# Mutations in a nanobody directed at a RelE/ParE family toxin

The starting design is a 122-residue nanobody that sits against the strands of a type II toxin-antitoxin system RelE/ParE family toxin from Actinomycetes. Its CDR2 lies along the target's N-terminal strand, its CDR3 reaches across neighboring strands and loops, and its framework meets a short helix. All structures and binding effects described here are computed, not measured.

Target sequence: MTDAWTWEYNPDAEHVIAGFPPTVILEVERLADQLAILGRDAVHAGRGPLHGGGLRTLDLYGGRGFLNFIVAEHLRLVLIVRVTWMD

Starting nanobody: QWQLVESGGGLVQAGGSLRLSCTASGFTVSTVIMGWYRQTAGNEREWVAFINIGGRIRYADSVKGRFTISRDNAKNTVYLQMNSLKPEDTAVYYCAAAYVDYDNDPYLREYWGQGTPVTVSS

The predicted pose of the binder on its target:
């Protein structure tokens, strides 16, 4: 079998995405699913350090928001740690 | 010093059950992500289950419905109840802890136990 990866909110969904519009939450989760499919290659997605464990950033909606994530390579896990939404 | 100690592995017949334990010291299991991973010879570790800080649980498809992760905060211990075991479940099982250090730039810290071997005979 291939390497299986998954994602989670850190510390949890309430801290990261509570109170955001449902459309923003759906887009975050769509991107998180895509990051998990990339697996360790997620260290090349967005901008940030080229090693696991550090903070990486994807733009949301052309830069009106940001998705911050960490690639936990040894855990095969993508952590969604912060969402910033302007407006 | 953060430590994780697994126990409960062993030899079991197919169809049987085992309960693995992972006791933490140096931190509280409810303040971090806790997970179980397994590794077979010649392969990379695969995740099996994890429980996040808020209590959300995820399972790998291969174990869903047969394995249950749980957390006992009073004993600072995480369990993996493994039922309906198959020979394909034979592996060394590892407990892991991970948290994001937010003091400066967010950064992942992770800790691993020593592993506990599980053998499921046909």
């Amino acid at each position: 079998m291939t390497d299986a990866w998954t994602w989670e909110y850190n510390p949890d969904a309430e801290h990261v995405i509570a109170g955001f519009p449902p459309t923003v939450i759906l887009e975050v989760e769509r991107l998180a699913d895509q990051l998990a499919i990339l697996g360790r290659d997620a260290v090349h997605a967005g901008r940030g350090p080229l090693h696991g464990g550090g903070l990486r950033t994807l733009d949301l909606y052309g830069g009106r928001g940001f998705l911050n994530f960490i690639v936990a390579e040894h855990l095969r896990l993508v952590l969604i740690v912060r969402v910033t939404w302007m407006d | 010093q953060w430590q994780l100690v697994e126990s409960g592995g062993g030899l079991v017949q197919a169809g049987g059950s085992l309960r693995l334990s992972c006791t933490a010291s140096g931190f509280t299991v409810s303040t971090v992500i806790m997970g179980w991973y397994r590794q077979t010879a010649g392969n990379e570790r695969e995740w099996v289950a994890f429980i996040n800080i808020g209590g959300r649980i995820r399972y790998a498809d291969s174990v869903k419905g047969r394995f249950t992760i749980s957390r006992d905060n009073a004993k600072n211990t995480v369990y993996l109840q493994m039922n309906s075991l198959k020979p394909e479940d034979t592996a060394v099982y590892y407990c892991a802890a991970a948290y994001v250090d937010y003091d400066n730039d967010p950064y992942l810290r992770e800790y691993w136990g020593q592993g506990t071997p599980v053998t499921v005979s046909s």

Numbering is sequential along each chain and follows no antibody scheme. Each mutant is made from, and compared with, the parent sequence, meaning the best nanobody so far.

Mutant 1. Y102D+L108G alters two CDR3 residues: Y102 hydrogen-bonds to target N10, while L108 rests on target G53 and A72 and shares a backbone hydrogen bond with the former. The prediction is a large loss in affinity. No reliable pose emerges, perhaps because both replacements remove bulk from the interface.

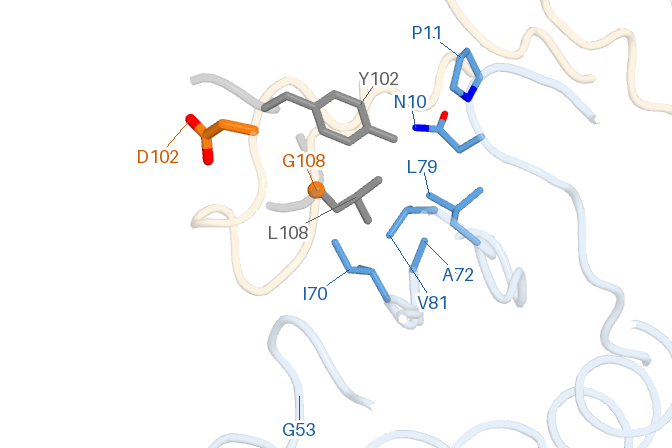
L108G and Y102D near target N10, G53 and A72, with old side chains gray, new ones orange and target residues blue. Dashes in these pictures mark polar contacts in a single prediction; the discussion ignores those that don't recur across predictions.

Mutant 2. In I53F+E110H, the original isoleucine touches target P11, and the glutamate hydrogen-bonds to target H74 and touches target L75. The pair leaves predicted affinity about as it is. F53 and H110 still meet target P11 and H74 in a shifted pose, and the parent sequence is kept.

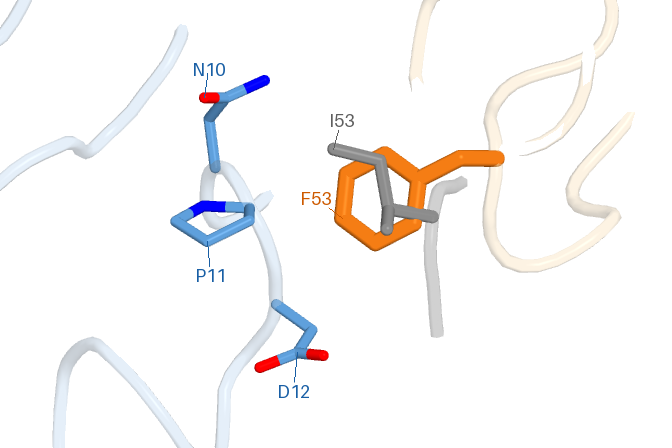
I53F beside target N10, P11 and D12.

Mutant 3. P106I+E110V replaces a proline lying on target L55 and the same glutamate. The computed outcome is an improvement, and this becomes the parent sequence. I106 stays on target L55, while V110 has no steady contact. The pose shifts, moving binder Y37 from target L75 to H74 and bringing binder I33 onto target L75. Mutant 2 shifts similarly without benefit, so that movement alone does not explain the gain.

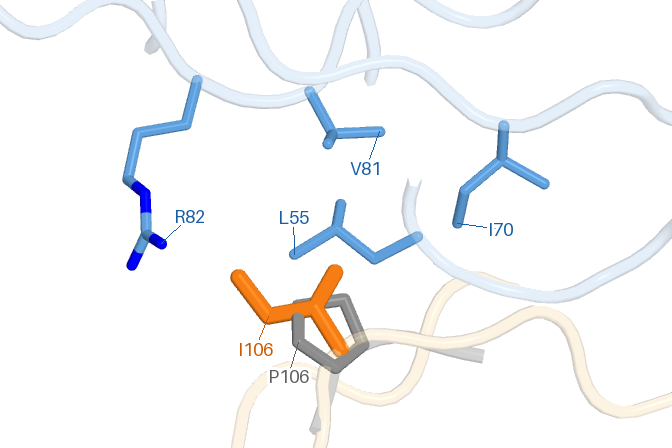
P106I among target L55, I70, V81 and R82.

Mutant 4. R58Y+L108D changes a CDR2 arginine that touches target T6 and bonds to the target A4 backbone, along with the leucine on target G53 and A72. It seems, in the model, highly unfavorable to binding. No dependable pose is found; placing aspartate in a nonpolar site is one plausible cost.

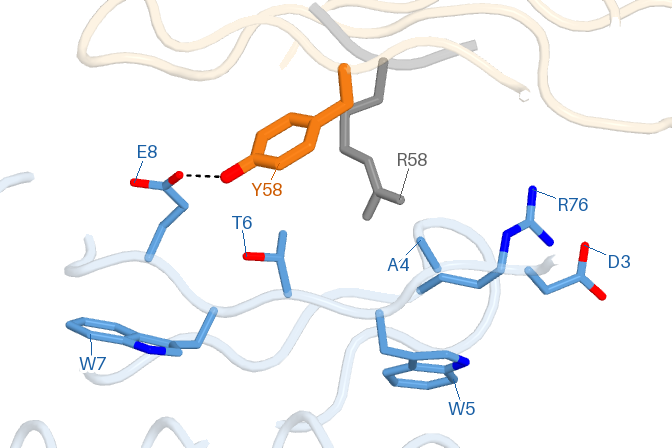
R58Y near target A4, T6 and R76.

Mutant 5. V100L+Y102N affects a valine packed against target N10, I70 and V81, and a tyrosine that bonds to target N10 and now also touches target P11 and V81. The predicted interaction is far weaker than that of the parent sequence. The pose is uncertain, but leucine may crowd the site, and asparagine lacks tyrosine's reach.

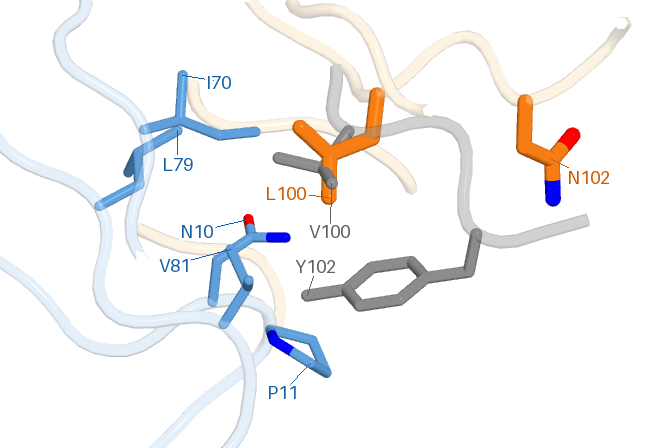
V100L and Y102N near target N10, P11, I70 and V81.

Mutant 6. R56Y+V100K replaces an arginine salt-bridged to target E8 and the valine on target N10, I70 and V81. Afterward, the expected affinity is much lower. The binder cannot be placed with confidence, possibly because lysine brings length and charge to a largely hydrophobic patch.

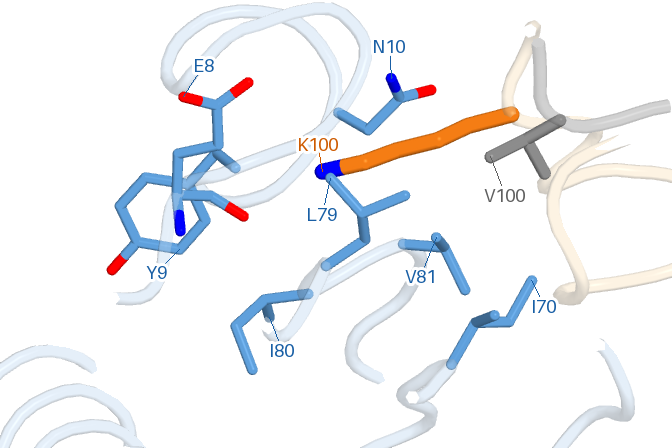
V100K, laid onto the parent sequence's pose, near target N10, I70 and V81.

Mutant 7. N52G+V100H changes that valine again, with an asparagine that hydrogen-bonds to target E8. The calculation gives a large loss in affinity and no settled pose. Glycine cannot supply a side-chain bond, and histidine may be too large and polar for the valine's site.

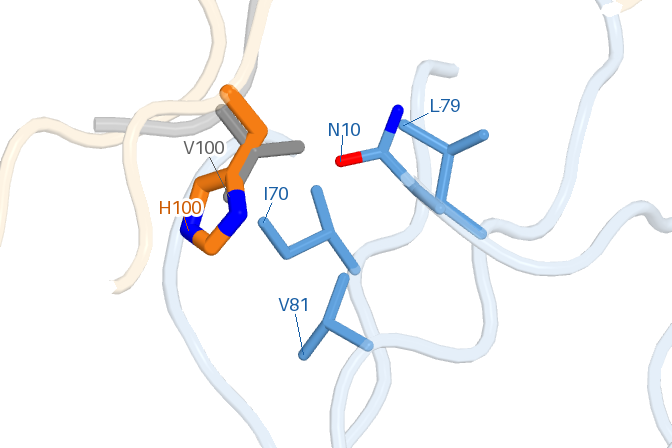
V100H beside target N10, I70, L79 and V81.

Mutant 8. I57T+I106P alters a residue with no steady contact and returns the isoleucine on target L55 to proline. This leaves modelled affinity roughly unchanged, and the parent sequence stands. T57 makes no lasting contact, while P106 touches target L55, V81 and R82. The tolerance of proline hints that E110V matters in mutant 3, although neither mutant isolates it.

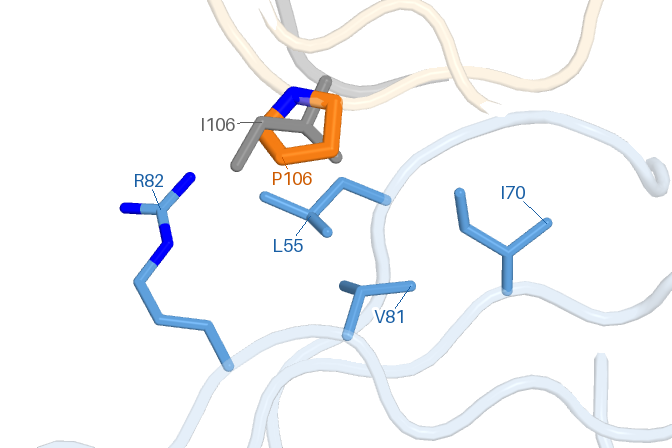
I106P among target L55, V81 and R82.

Mutant 9. F50Y+R58V changes a CDR2 phenylalanine on target L75 and L77, and the arginine at target A4 and T6. The predicted outcome is an improvement, and both mutations are carried forward. Y50 retains the packing and adds a hydrogen bond to target T6, whereas V58 has no steady partner. The new hydroxyl may help, but its contribution is not isolated.

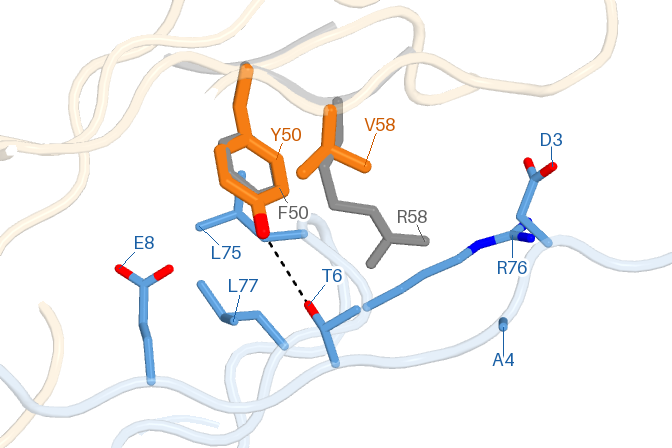
F50Y and R58V near target A4, T6, L75 and L77.

Mutant 10. Y50E+R56I replaces the tyrosine on target T6, L75 and L77, and the arginine paired with target E8. The model finds this strongly unfavorable to binding. I56 loses the salt bridge, and E50 sits close to target E8, so repulsion probably compounds the loss of aromatic packing.

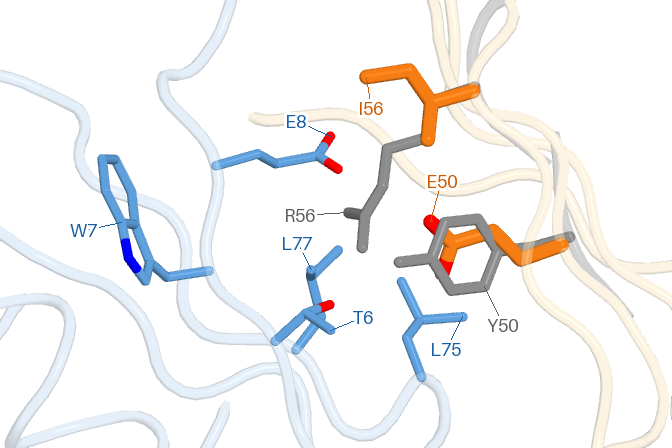
Y50E and R56I near target T6, E8, L75 and L77.

Mutant 11. Y50D+I106V changes the same tyrosine and shortens the isoleucine on target L55. Carrying both, the binder is predicted to interact far more weakly. V106 still meets target L55, but D50 only grazes target L75, which suggests that the missing ring is the larger cost.

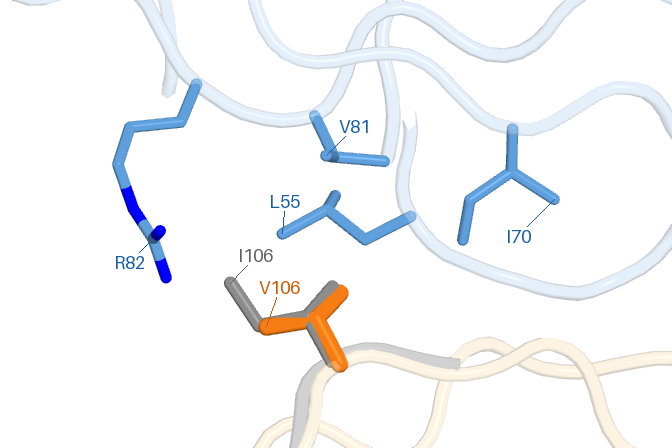
I106V beside target L55, I70, V81 and R82.

Mutant 12. R56Y+I106Y puts tyrosines in place of the partners of target E8 and L55. The computed affinity is then lower. Y56 scarcely reaches target E8. Y106 keeps target L55 and bonds to target R82, yet binder V100 loses target N10 and V81, and binder Y50 loses its bond to target T6. The new contact apparently fails to offset these losses.

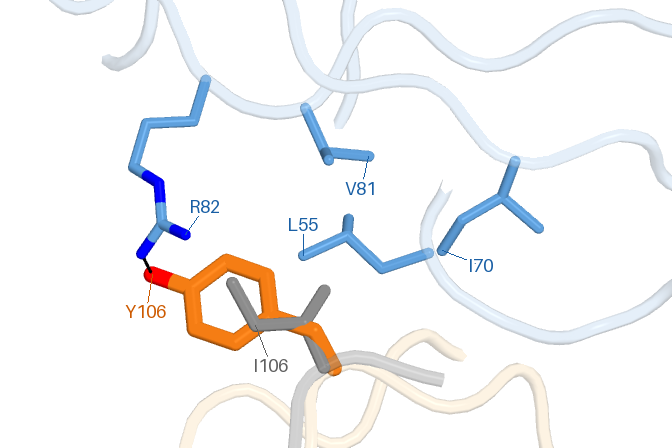
I106Y among target L55, V81 and R82.

Mutant 13. I106Q+L108I alters the CDR3 residues lying on target L55 and on target G53 and A72. The prediction is a large loss in affinity, with no trustworthy pose. Glutamine may suit the nonpolar surface poorly, and isoleucine's branching may disturb the backbone bond to target G53.

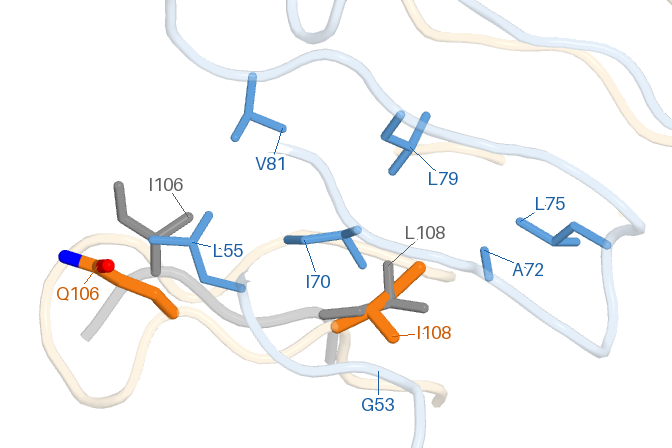
L108I and I106Q near target G53, L55 and A72.

Mutant 14. N52G+I53V trims the asparagine bonded to target E8 and an isoleucine that only brushes target N10 and P11. This weakens predicted affinity. Neither new residue holds a steady contact, and the lost hydrogen bond is the likelier cause.

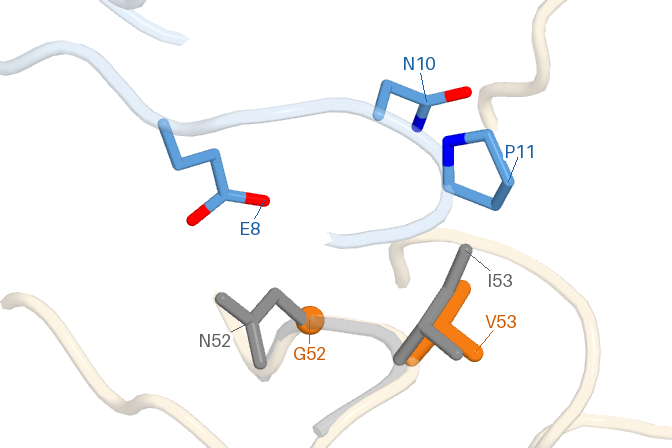
N52G and I53V beside target E8, N10 and P11.

Mutant 15. N52H+I106D changes that asparagine and the isoleucine on target L55. The modelled outcome is a steep decline. H52 touches target E8 but bonds instead to target N10 and the target Y9 backbone. D106 remains on target L55, where a charge against a hydrocarbon side chain is probably costly.

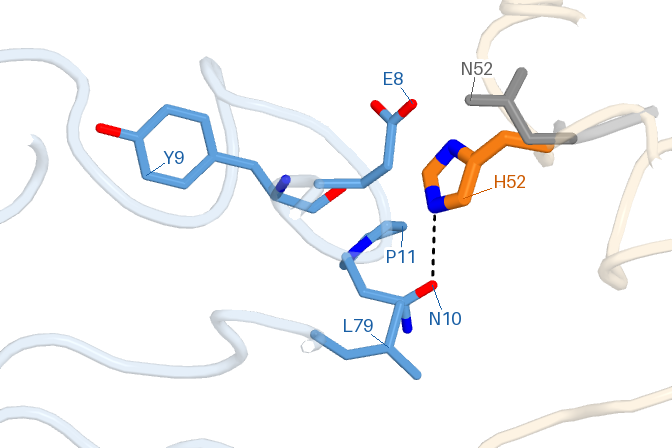
N52H near target E8, Y9 and N10.

Mutant 16. Y50L+V100H replaces the tyrosine on target T6, L75 and L77, and the valine on target N10, I70 and V81. By computation, it seems very unfavorable to binding. The pose shifts, L50 keeps only target L77, and H100 keeps target I70 and V81 but loses target N10. Both may fit their sites less closely.

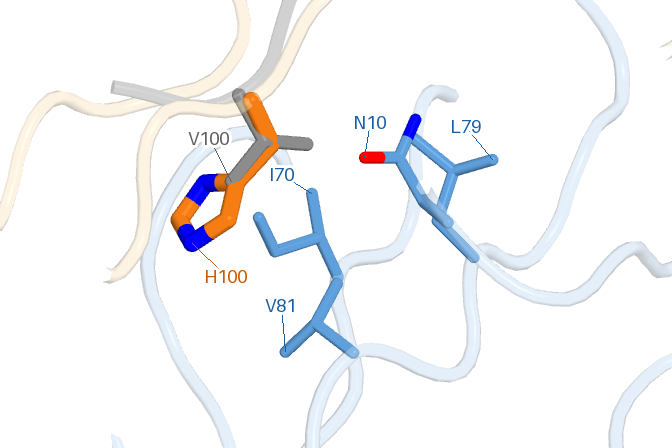
V100H among target N10, I70, L79 and V81.

Mutant 17. I53S+N104D changes a residue in light contact with target N10 and P11, and one with no steady contact. The predicted interaction about matches that of the parent sequence, which is retained. S53 grazes target P11 and D104 stays unengaged, consistent with both positions being peripheral.

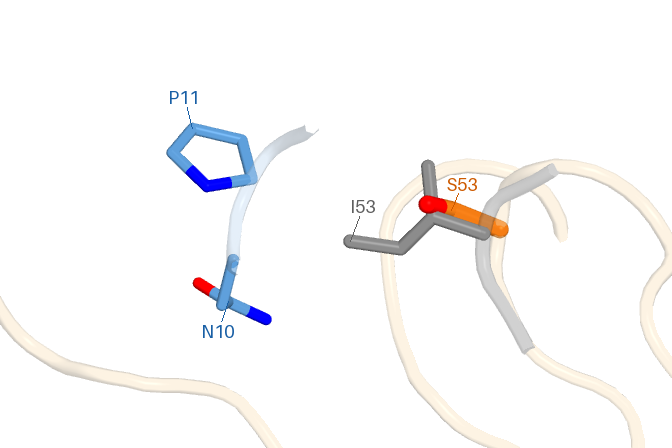
I53S beside target N10 and P11.

Mutant 18. Y102F+I106V removes the hydroxyl from the tyrosine bonded to target N10 and shortens the isoleucine on target L55. Afterward, the expected affinity is much lower. F102 merely skims target V81 and R82, and binder V100 loses target N10 and V81. Since V106 keeps target L55 and adds a backbone bond to it, the missing hydroxyl is the more likely cause.

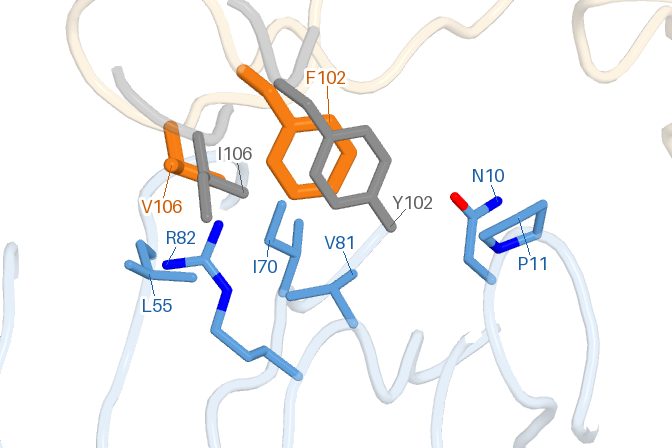
I106V and Y102F near target N10, L55, V81 and R82.

Mutant 19. I57T+V58R changes two CDR2 residues that lack steady contacts. The prediction is a gain in affinity, and both are adopted. T57 remains unengaged, while R58 lies on target T6 and hydrogen-bonds to the backbone of target A4, L75 and R76. Binder Y50 gives up its bond to target T6 and packs against target E8. The arginine's bridging of two target segments plausibly explains the gain, though it is not tested alone.

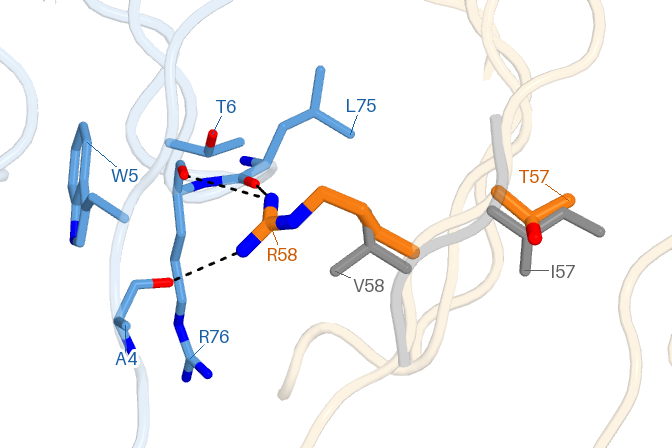
V58R and I57T near target A4, T6, L75 and R76.

Mutant 19 is the best design overall. It differs from the start by F50Y+I57T+P106I+E110V and is predicted to bind far better, with a confidently modelled interface.

Final nanobody: QWQLVESGGGLVQAGGSLRLSCTASGFTVSTVIMGWYRQTAGNEREWVAYINIGGRTRYADSVKGRFTISRDNAKNTVYLQMNSLKPEDTAVYYCAAAYVDYDNDIYLRVYWGQGTPVTVSS

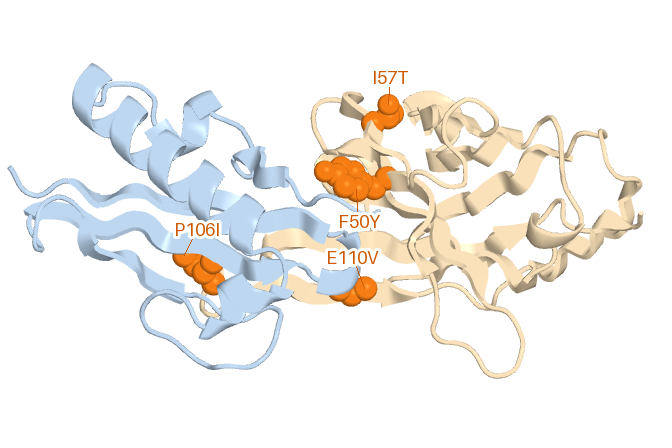
The final complex, with the target pale blue, the binder pale orange and side chains that differ from the start as orange spheres.

For this target, the predictions favor a CDR3 that combines close hydrophobic fit with a few hydrogen bonds. Compact V100 sits on target I70 and V81, Y102 bonds to target N10, and L108 covers target G53, I70 and A72. Position 106 suits nonpolar isoleucine or proline against target L55.

In CDR2, they favor an aromatic ring at position 50 over target L75 and L77, with Y50 and N52 bonding to target E8. Alongside Y50, arginine at 58 reaches several target backbone groups. Binder I33, Y37 and W47 enclose the target's H74–L75 helix but are never varied. Positions 53, 57 and 104 appear tolerant, and position 110 needs no hydrogen bond to the target.

The predictions disfavor acidic residues at 50, 106 and 108, larger side chains at 100, and replacement of N52, Y102 or L108, even by close relatives at the last two. Every mutant lacking R56 also fares worse, as do both carrying V106. Because all these mutations come in pairs, each single-position preference remains an inference.